Mutational analysis of a nanobody directed against a cell envelope biogenesis protein

The target was a cell envelope biogenesis protein, possibly a single domain of it. Its sequence was: MAVLKLKLTQPMISVIQRCCIKGEPLRSYVNKRGRVCFEGIQDVGSTLFLTISGRAMLDYGNVLEVDIVKDGITYYNFTQEAMDICGVKNFKSL

The binder was a 116-residue nanobody, with the starting sequence: QVQLQESGGGLVQPGGSLRLSCAASGDISTFLYMGWYRQSPGKQRELVATINRRGRTSHVYSVKGRFTISRENAKNAWYLQMNSLKPEDTGVYYCHALLGGLRESWGQGTQVTVSS

The site on the target comprised a helical stretch including R55, L58 and D59, strand residues including V30, R35, V36 and L64 to V69, and adjoining loops. All structures and binding effects described here were computed, and none was measured. Residues were numbered sequentially along each chain rather than by an antibody scheme. Mutations always refer to the binder, and each variant was built on and compared with the current lead, initially the starting design.

The first variant carried R53I in CDR2, where the arginine had formed a salt bridge with target D59. It was a poorer predicted binder and could not be placed reliably on the target. Isoleucine cannot pair with a carboxylate, so the lost charge interaction was the likely cause.

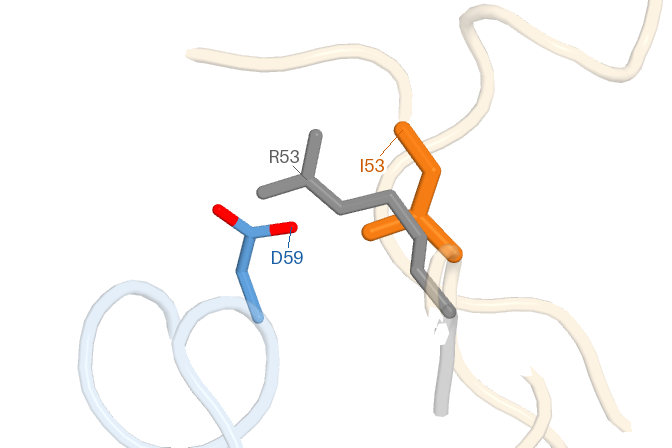
R53I beside target D59, with the old side chain in gray, the new one in orange and target residues in blue. Here and below, any dashes link polar atoms that lie close in one sampled model; the discussion ignores those that don't recur across predictions.

Next, L32R (CDR1), S58Q (CDR2) and L102M (CDR3) were combined. On the target, L32 had rested against D59, S58 had touched V66, and the L102 backbone had hydrogen-bonded to R35. This variant was a better predicted binder and became the current lead. R32 added a salt bridge to target D59, Q58 hydrogen-bonded to the backbone of target L64 and V66, and M102 packed against target I52 and R55. These gains apparently outweighed hydrogen bonds lost elsewhere, although no single mutation could be credited.

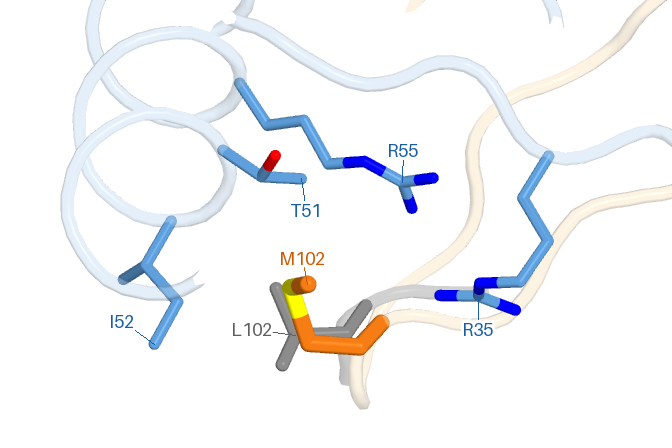
L102M with target R35, T51, I52 and R55.

N52L in CDR2 was tested with R103E and E104P in CDR3. N52 and R103 had only grazed the target, whereas E104 had formed salt bridges with target R35 and R55 and a hydrogen bond to the V36 backbone. The set was predicted to destabilize the complex severely, and no credible binding mode emerged. Proline could supply none of the glutamate's side-chain bonds and may also have distorted the loop.

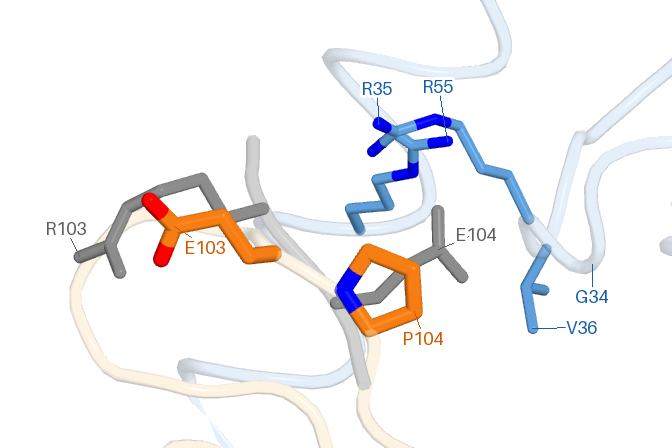
E104P and R103E with target R35, V36 and R55.

Another variant introduced R32F, Y33W and R56F, replacing residues that had engaged target D59, L58 and E65, respectively, the arginines through salt bridges. Predicted binding was essentially unchanged. F32 and W33 kept the same partners, while F56 lay against target G61 and N62. New hydrogen bonds from binder N52 to the target backbone may have offset the lost salt bridges.

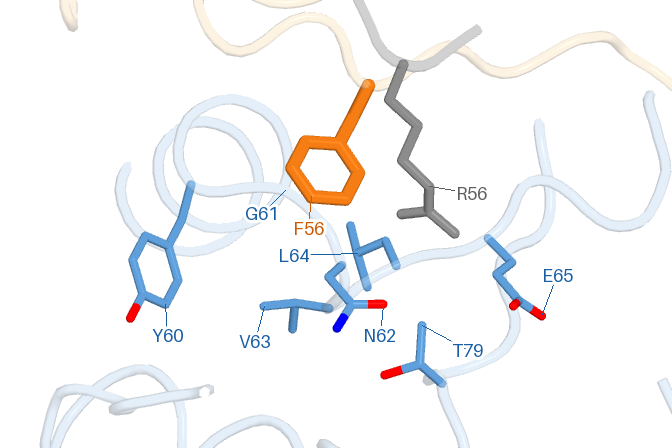
R56F with target G61, N62 and E65.

R56N, H96W and L98E altered the salt bridge to target E65 and the CDR3 contacts with target V36 and R55, respectively. The result was a much poorer predicted binder with no dependable pose. Because the R56 salt bridge had just proved expendable, crowding by tryptophan or a charge in place of leucine seemed likelier explanations.

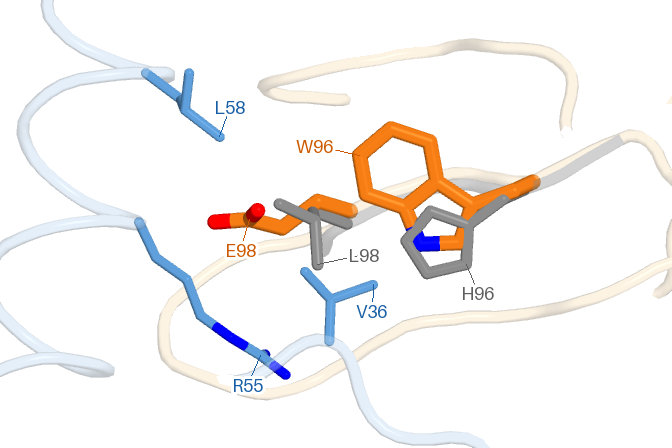
L98E and H96W, overlaid on the current lead's pose, with target V36, R55 and L58.

Q58S, G100R and E104Y were then applied. Q58 had bonded to the target's L64–V66 strand, G100 had made no persistent contact, and E104 had bridged target R35 and R55. Strong destabilization was predicted, and the binder's position was uncertain. Shortening residue 58 and removing the charge at 104 plausibly weakened separate parts of the interface at once.

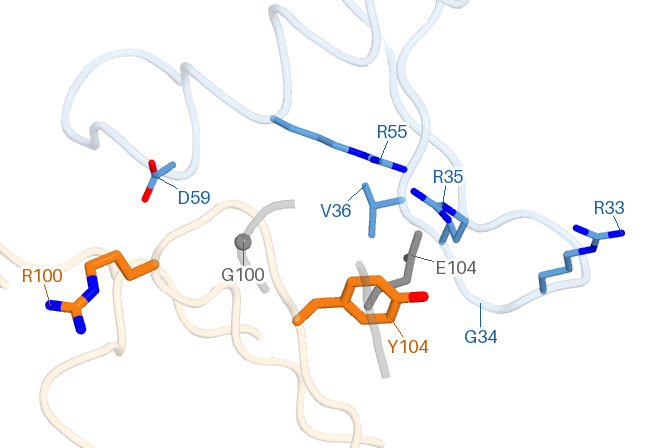
E104Y and G100R with target R33, R35, R55 and D59.

Y33N and L98Y replaced side chains that had leaned on target L58 and R55, respectively. The pair left the predicted stability of the complex about the same. N33 hydrogen-bonded to the backbone of target L58, and Y98 reached target V36 as well as R55. This suggested that position 33 did not need a ring and that position 98 could accommodate one.

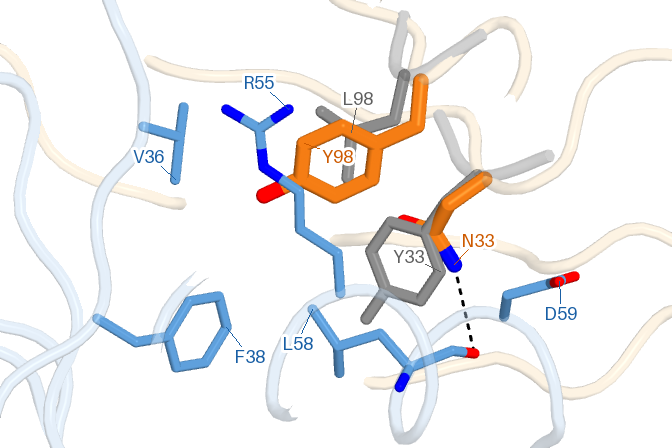
L98Y and Y33N with target V36, R55 and L58.

R32P, H96Q and M102F followed. R32 had paired with target D59, H96 had touched target V36, and M102 had packed on the target helix while its backbone bonded to R35 and R55. The variant was a poorer predicted binder. F102 spread onto target L48 and T51 but lost those backbone bonds, Q96 scarcely reached V36, and both R32's salt bridge and that from E104 to target R35 disappeared. Extra nonpolar contact apparently did not repay the polar losses.

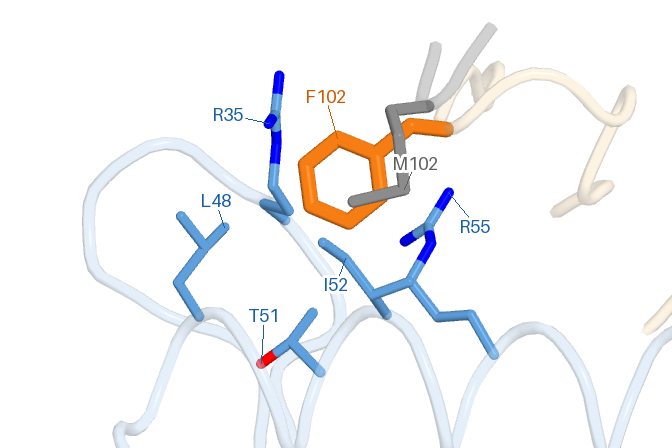
M102F with target L48, T51, I52 and R55.

R32N, M102W and E104F changed the residues that had engaged target D59, I52 and the R35/R55 pair. Together they were predicted to destabilize the complex greatly. N32 hardly touched target D59, W102 packed against target R35 and L48, and F104 against target G34 and R35. The rings found surfaces to cover but probably could not substitute for the salt bridges and hydrogen bonds.

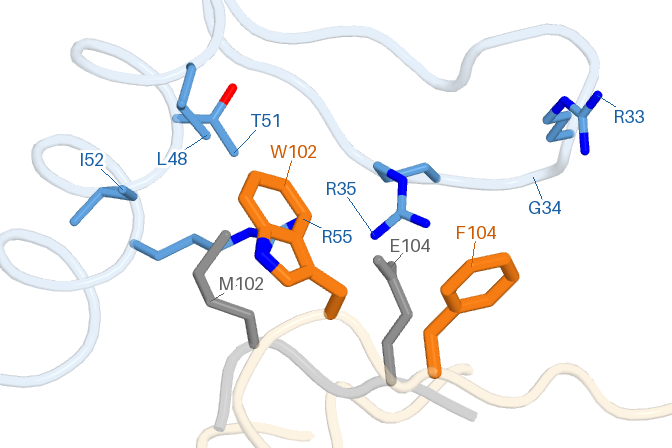
M102W and E104F with target G34, R35, L48 and R55.

Y33K was paired with R54T in CDR2. Y33 had packed against target L58, and R54 had hydrogen-bonded to the backbone of target Y60. Predicted binding fell sharply, and no reliable complex was obtained. Lysine may have been ill suited to a spot beside leucine and close to binder R32, though the lost R54 bond could also have contributed.

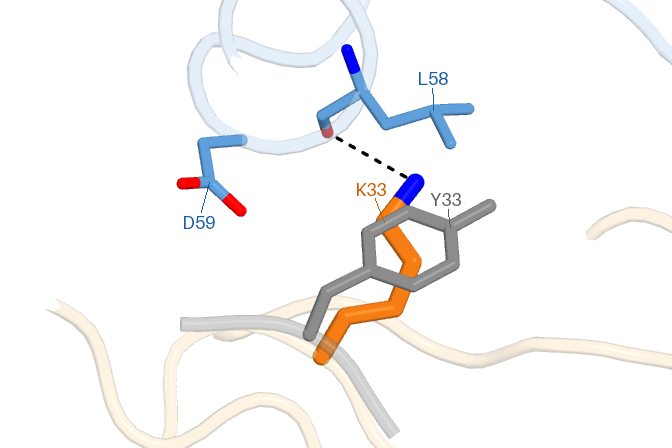
Y33K with target L58 and D59.

Y33K was also tested with E104V, altering the contact with target L58 and the salt bridges to target R35 and R55. This variant was a far poorer predicted binder, without a trustworthy pose. Each mutation affected a position changed in earlier unfavorable combinations, so their shares could not be separated.

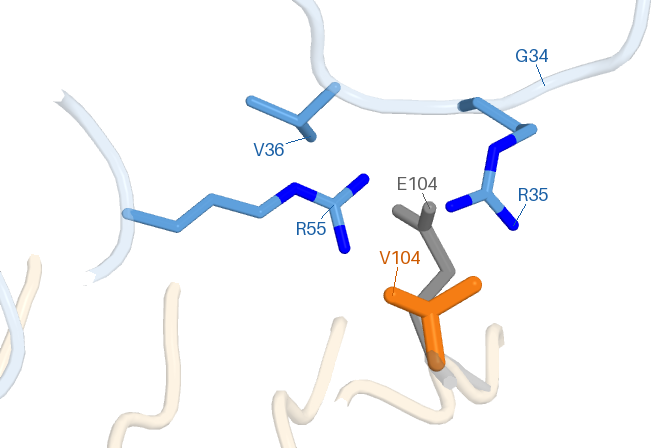
E104V, overlaid on the current lead's pose, with target R35, V36 and R55.

L98I was introduced alone, where leucine had packed against target R55. It was predicted to destabilize the complex severely and left the binding mode unresolved. Since tyrosine had been tolerated here alongside Y33N, size was an unlikely cause. Isoleucine branches next to the backbone, which may have disturbed the shape of CDR3.

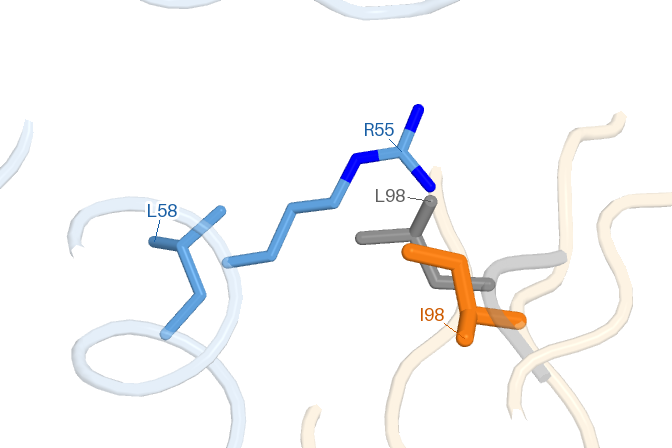
L98I, overlaid on the current lead's pose, with target R55 and L58.

Y33T replaced the ring that had rested on target L58. The variant was a better predicted binder and became the current lead. T33 hydrogen-bonded to target D59 through both backbone and side chain, and binder N52 also engaged D59, although the R32 salt bridge was lost. The small polar residue probably let the loops settle more closely around the end of the helix.

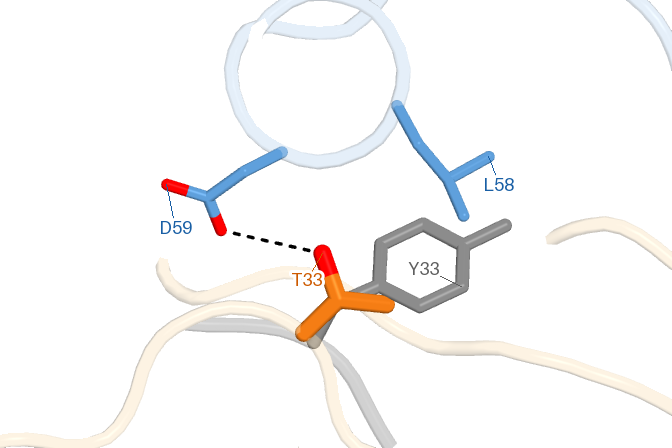
Y33T with target L58 and D59.

R53K, L98A and E104Q were combined, at positions that had paired with target D59, packed on target R55 and bridged target R35 and R55, respectively. A much poorer predicted binder resulted. K53 barely reached D59, A98 made no lasting contact, and Q104 kept the hydrogen bond to target V36 but neither salt bridge. Similar chemistry seemed insufficient where reach or charge was lost.

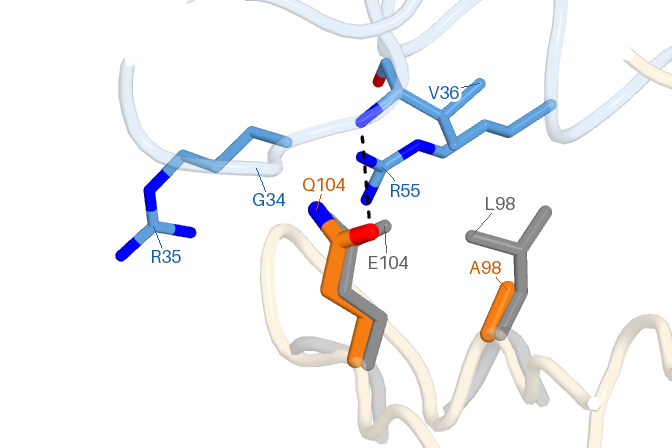
E104Q and L98A with target R35, V36 and R55.

Q58R lengthened the residue that had bonded to the backbone of target L64 and V66. The predicted effect was neutral. Binder R58 kept the L64 bond and the V66 packing, and exchanged the V66 hydrogen bond for one to the backbone of target L58, apparently an even trade.

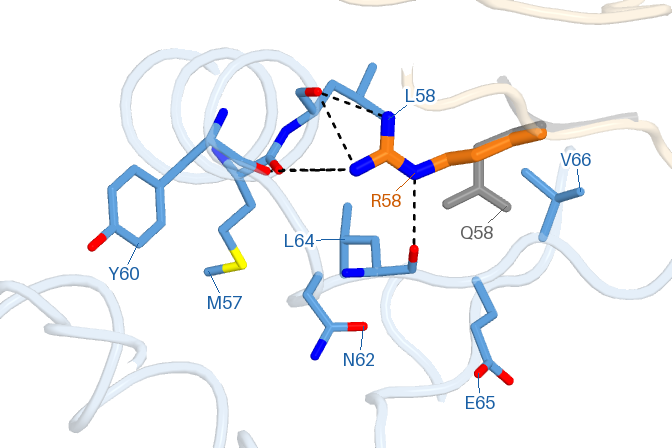
Q58R with target L58, L64 and V66.

M102L and E104H were made together. M102 had covered target T51, I52 and R55, and E104 had paired with target R35 and R55. The complex was predicted to be far less stable. L102 only brushed R55, while H104 hydrogen-bonded to it but formed no salt bridges, and binder T33 lost its bonds to target D59. Reduced helix packing and the missing charge probably both mattered.

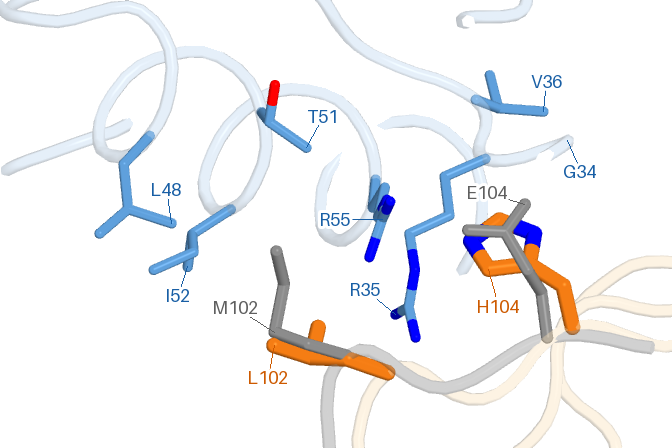
E104H and M102L with target R35, T51, I52 and R55.

N52T, Q58L and H96L replaced residues that had bonded to the target backbone at D59, bonded to it at L64 and V66, and touched target V36, respectively. Predicted binding stayed level. T52 and L58 of the binder kept packing contacts without the hydrogen bonds, and L96 scarcely met V36. New contacts from binder R56, L98 and R103 may have compensated.

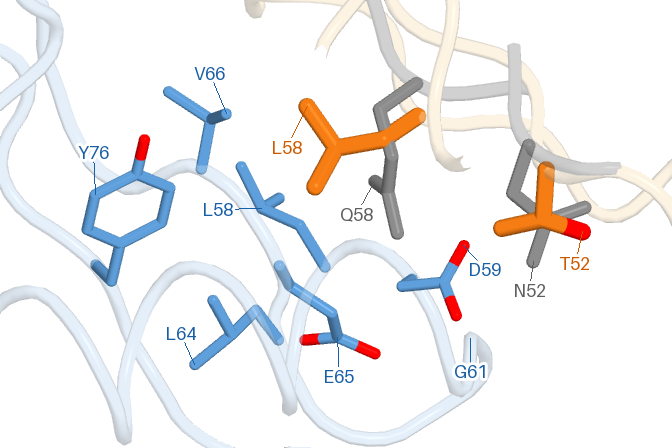
Q58L and N52T with target D59, L64 and V66.

T57E in CDR2 and G100R in CDR3 changed residues that had no consistent target contact. The pair was predicted to stabilize the complex and gave the new current lead. Neither new side chain engaged the target steadily, though binder R56 gained a bond to the target L64 backbone and Q58 packed against target E65. The contacts did not readily explain the gain, which may have arisen from loop shape or overall charge distribution.

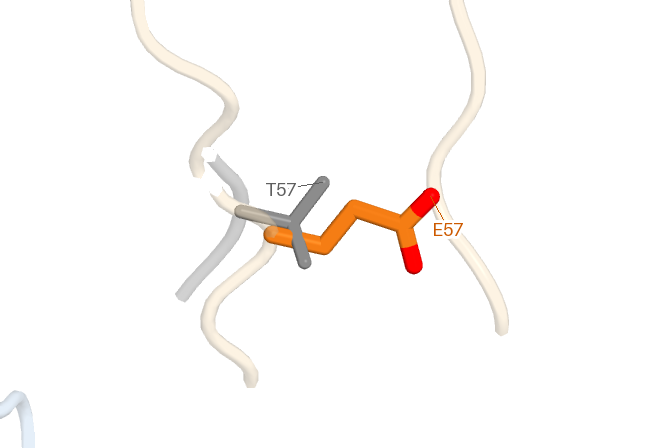
T57E, with no target residue near enough to be drawn.

T33I, L98V and E104K altered a residue now only grazing target L58 and D59, the packing on target R55, and the salt bridges to target R35 and R55. The variant was a far poorer predicted binder and had no well-defined pose. Lysine would be repelled by the arginines, and valine shares the branching suspected in L98I.

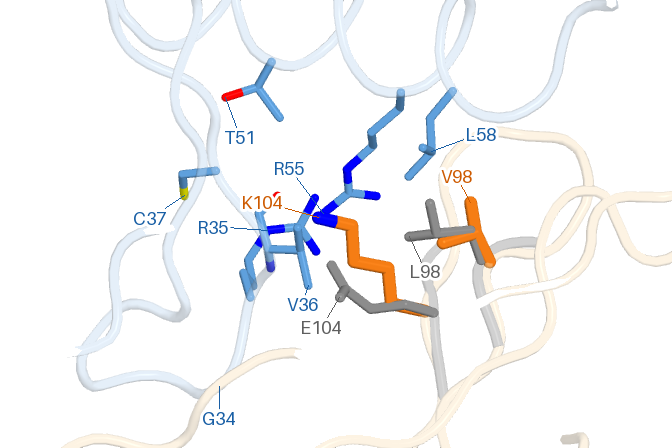
E104K and L98V, overlaid on the current lead's pose, with target R35, V36 and R55.

The best design overall carried L32R, Y33T, T57E, S58Q, G100R and L102M. It was a far better predicted binder than the starting design, with a confidently modelled interface. Its sequence was: QVQLQESGGGLVQPGGSLRLSCAASGDISTFRTMGWYRQSPGKQRELVATINRRGREQHVYSVKGRFTISRENAKNAWYLQMNSLKPEDTGVYYCHALLRGMRESWGQGTQVTVSS

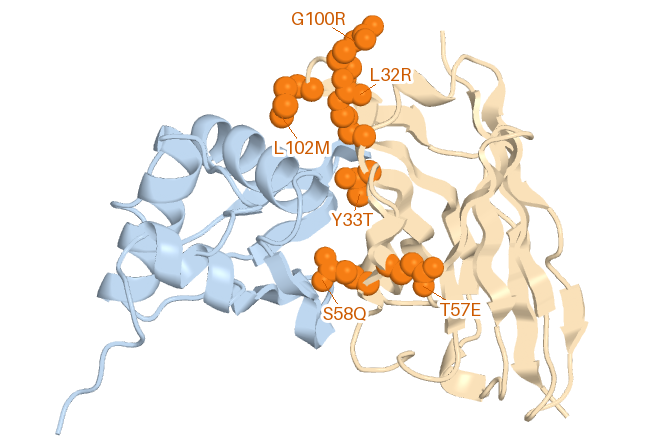
The final complex, with the target in pale blue, the binder in pale orange and side chains differing from the start as orange spheres.

Overall, the predictions favored charge pairing on both sides of the target helix: binder E104 facing target R35 and R55, and binder R53 facing target D59. Every variant lacking E104 was a much poorer predicted binder, although each also carried other mutations. Against the helix, the predictions favored leucine at binder position 98 and flexible methionine at 102, with small, polar threonine at 33. Glutamine at binder position 58 suited the exposed backbone of target L64 and V66, though arginine was comparable and leucine was tolerated in combination. The untested framework residues Y37, L47, V60 and W106 provided largely nonpolar packing on target V30, V36, V66 and V69. The predictions argued against removing the charge at 104, replacing R53, or placing a β-branched residue at 98, and more tentatively against lysine at 33 or a bulky ring at 102.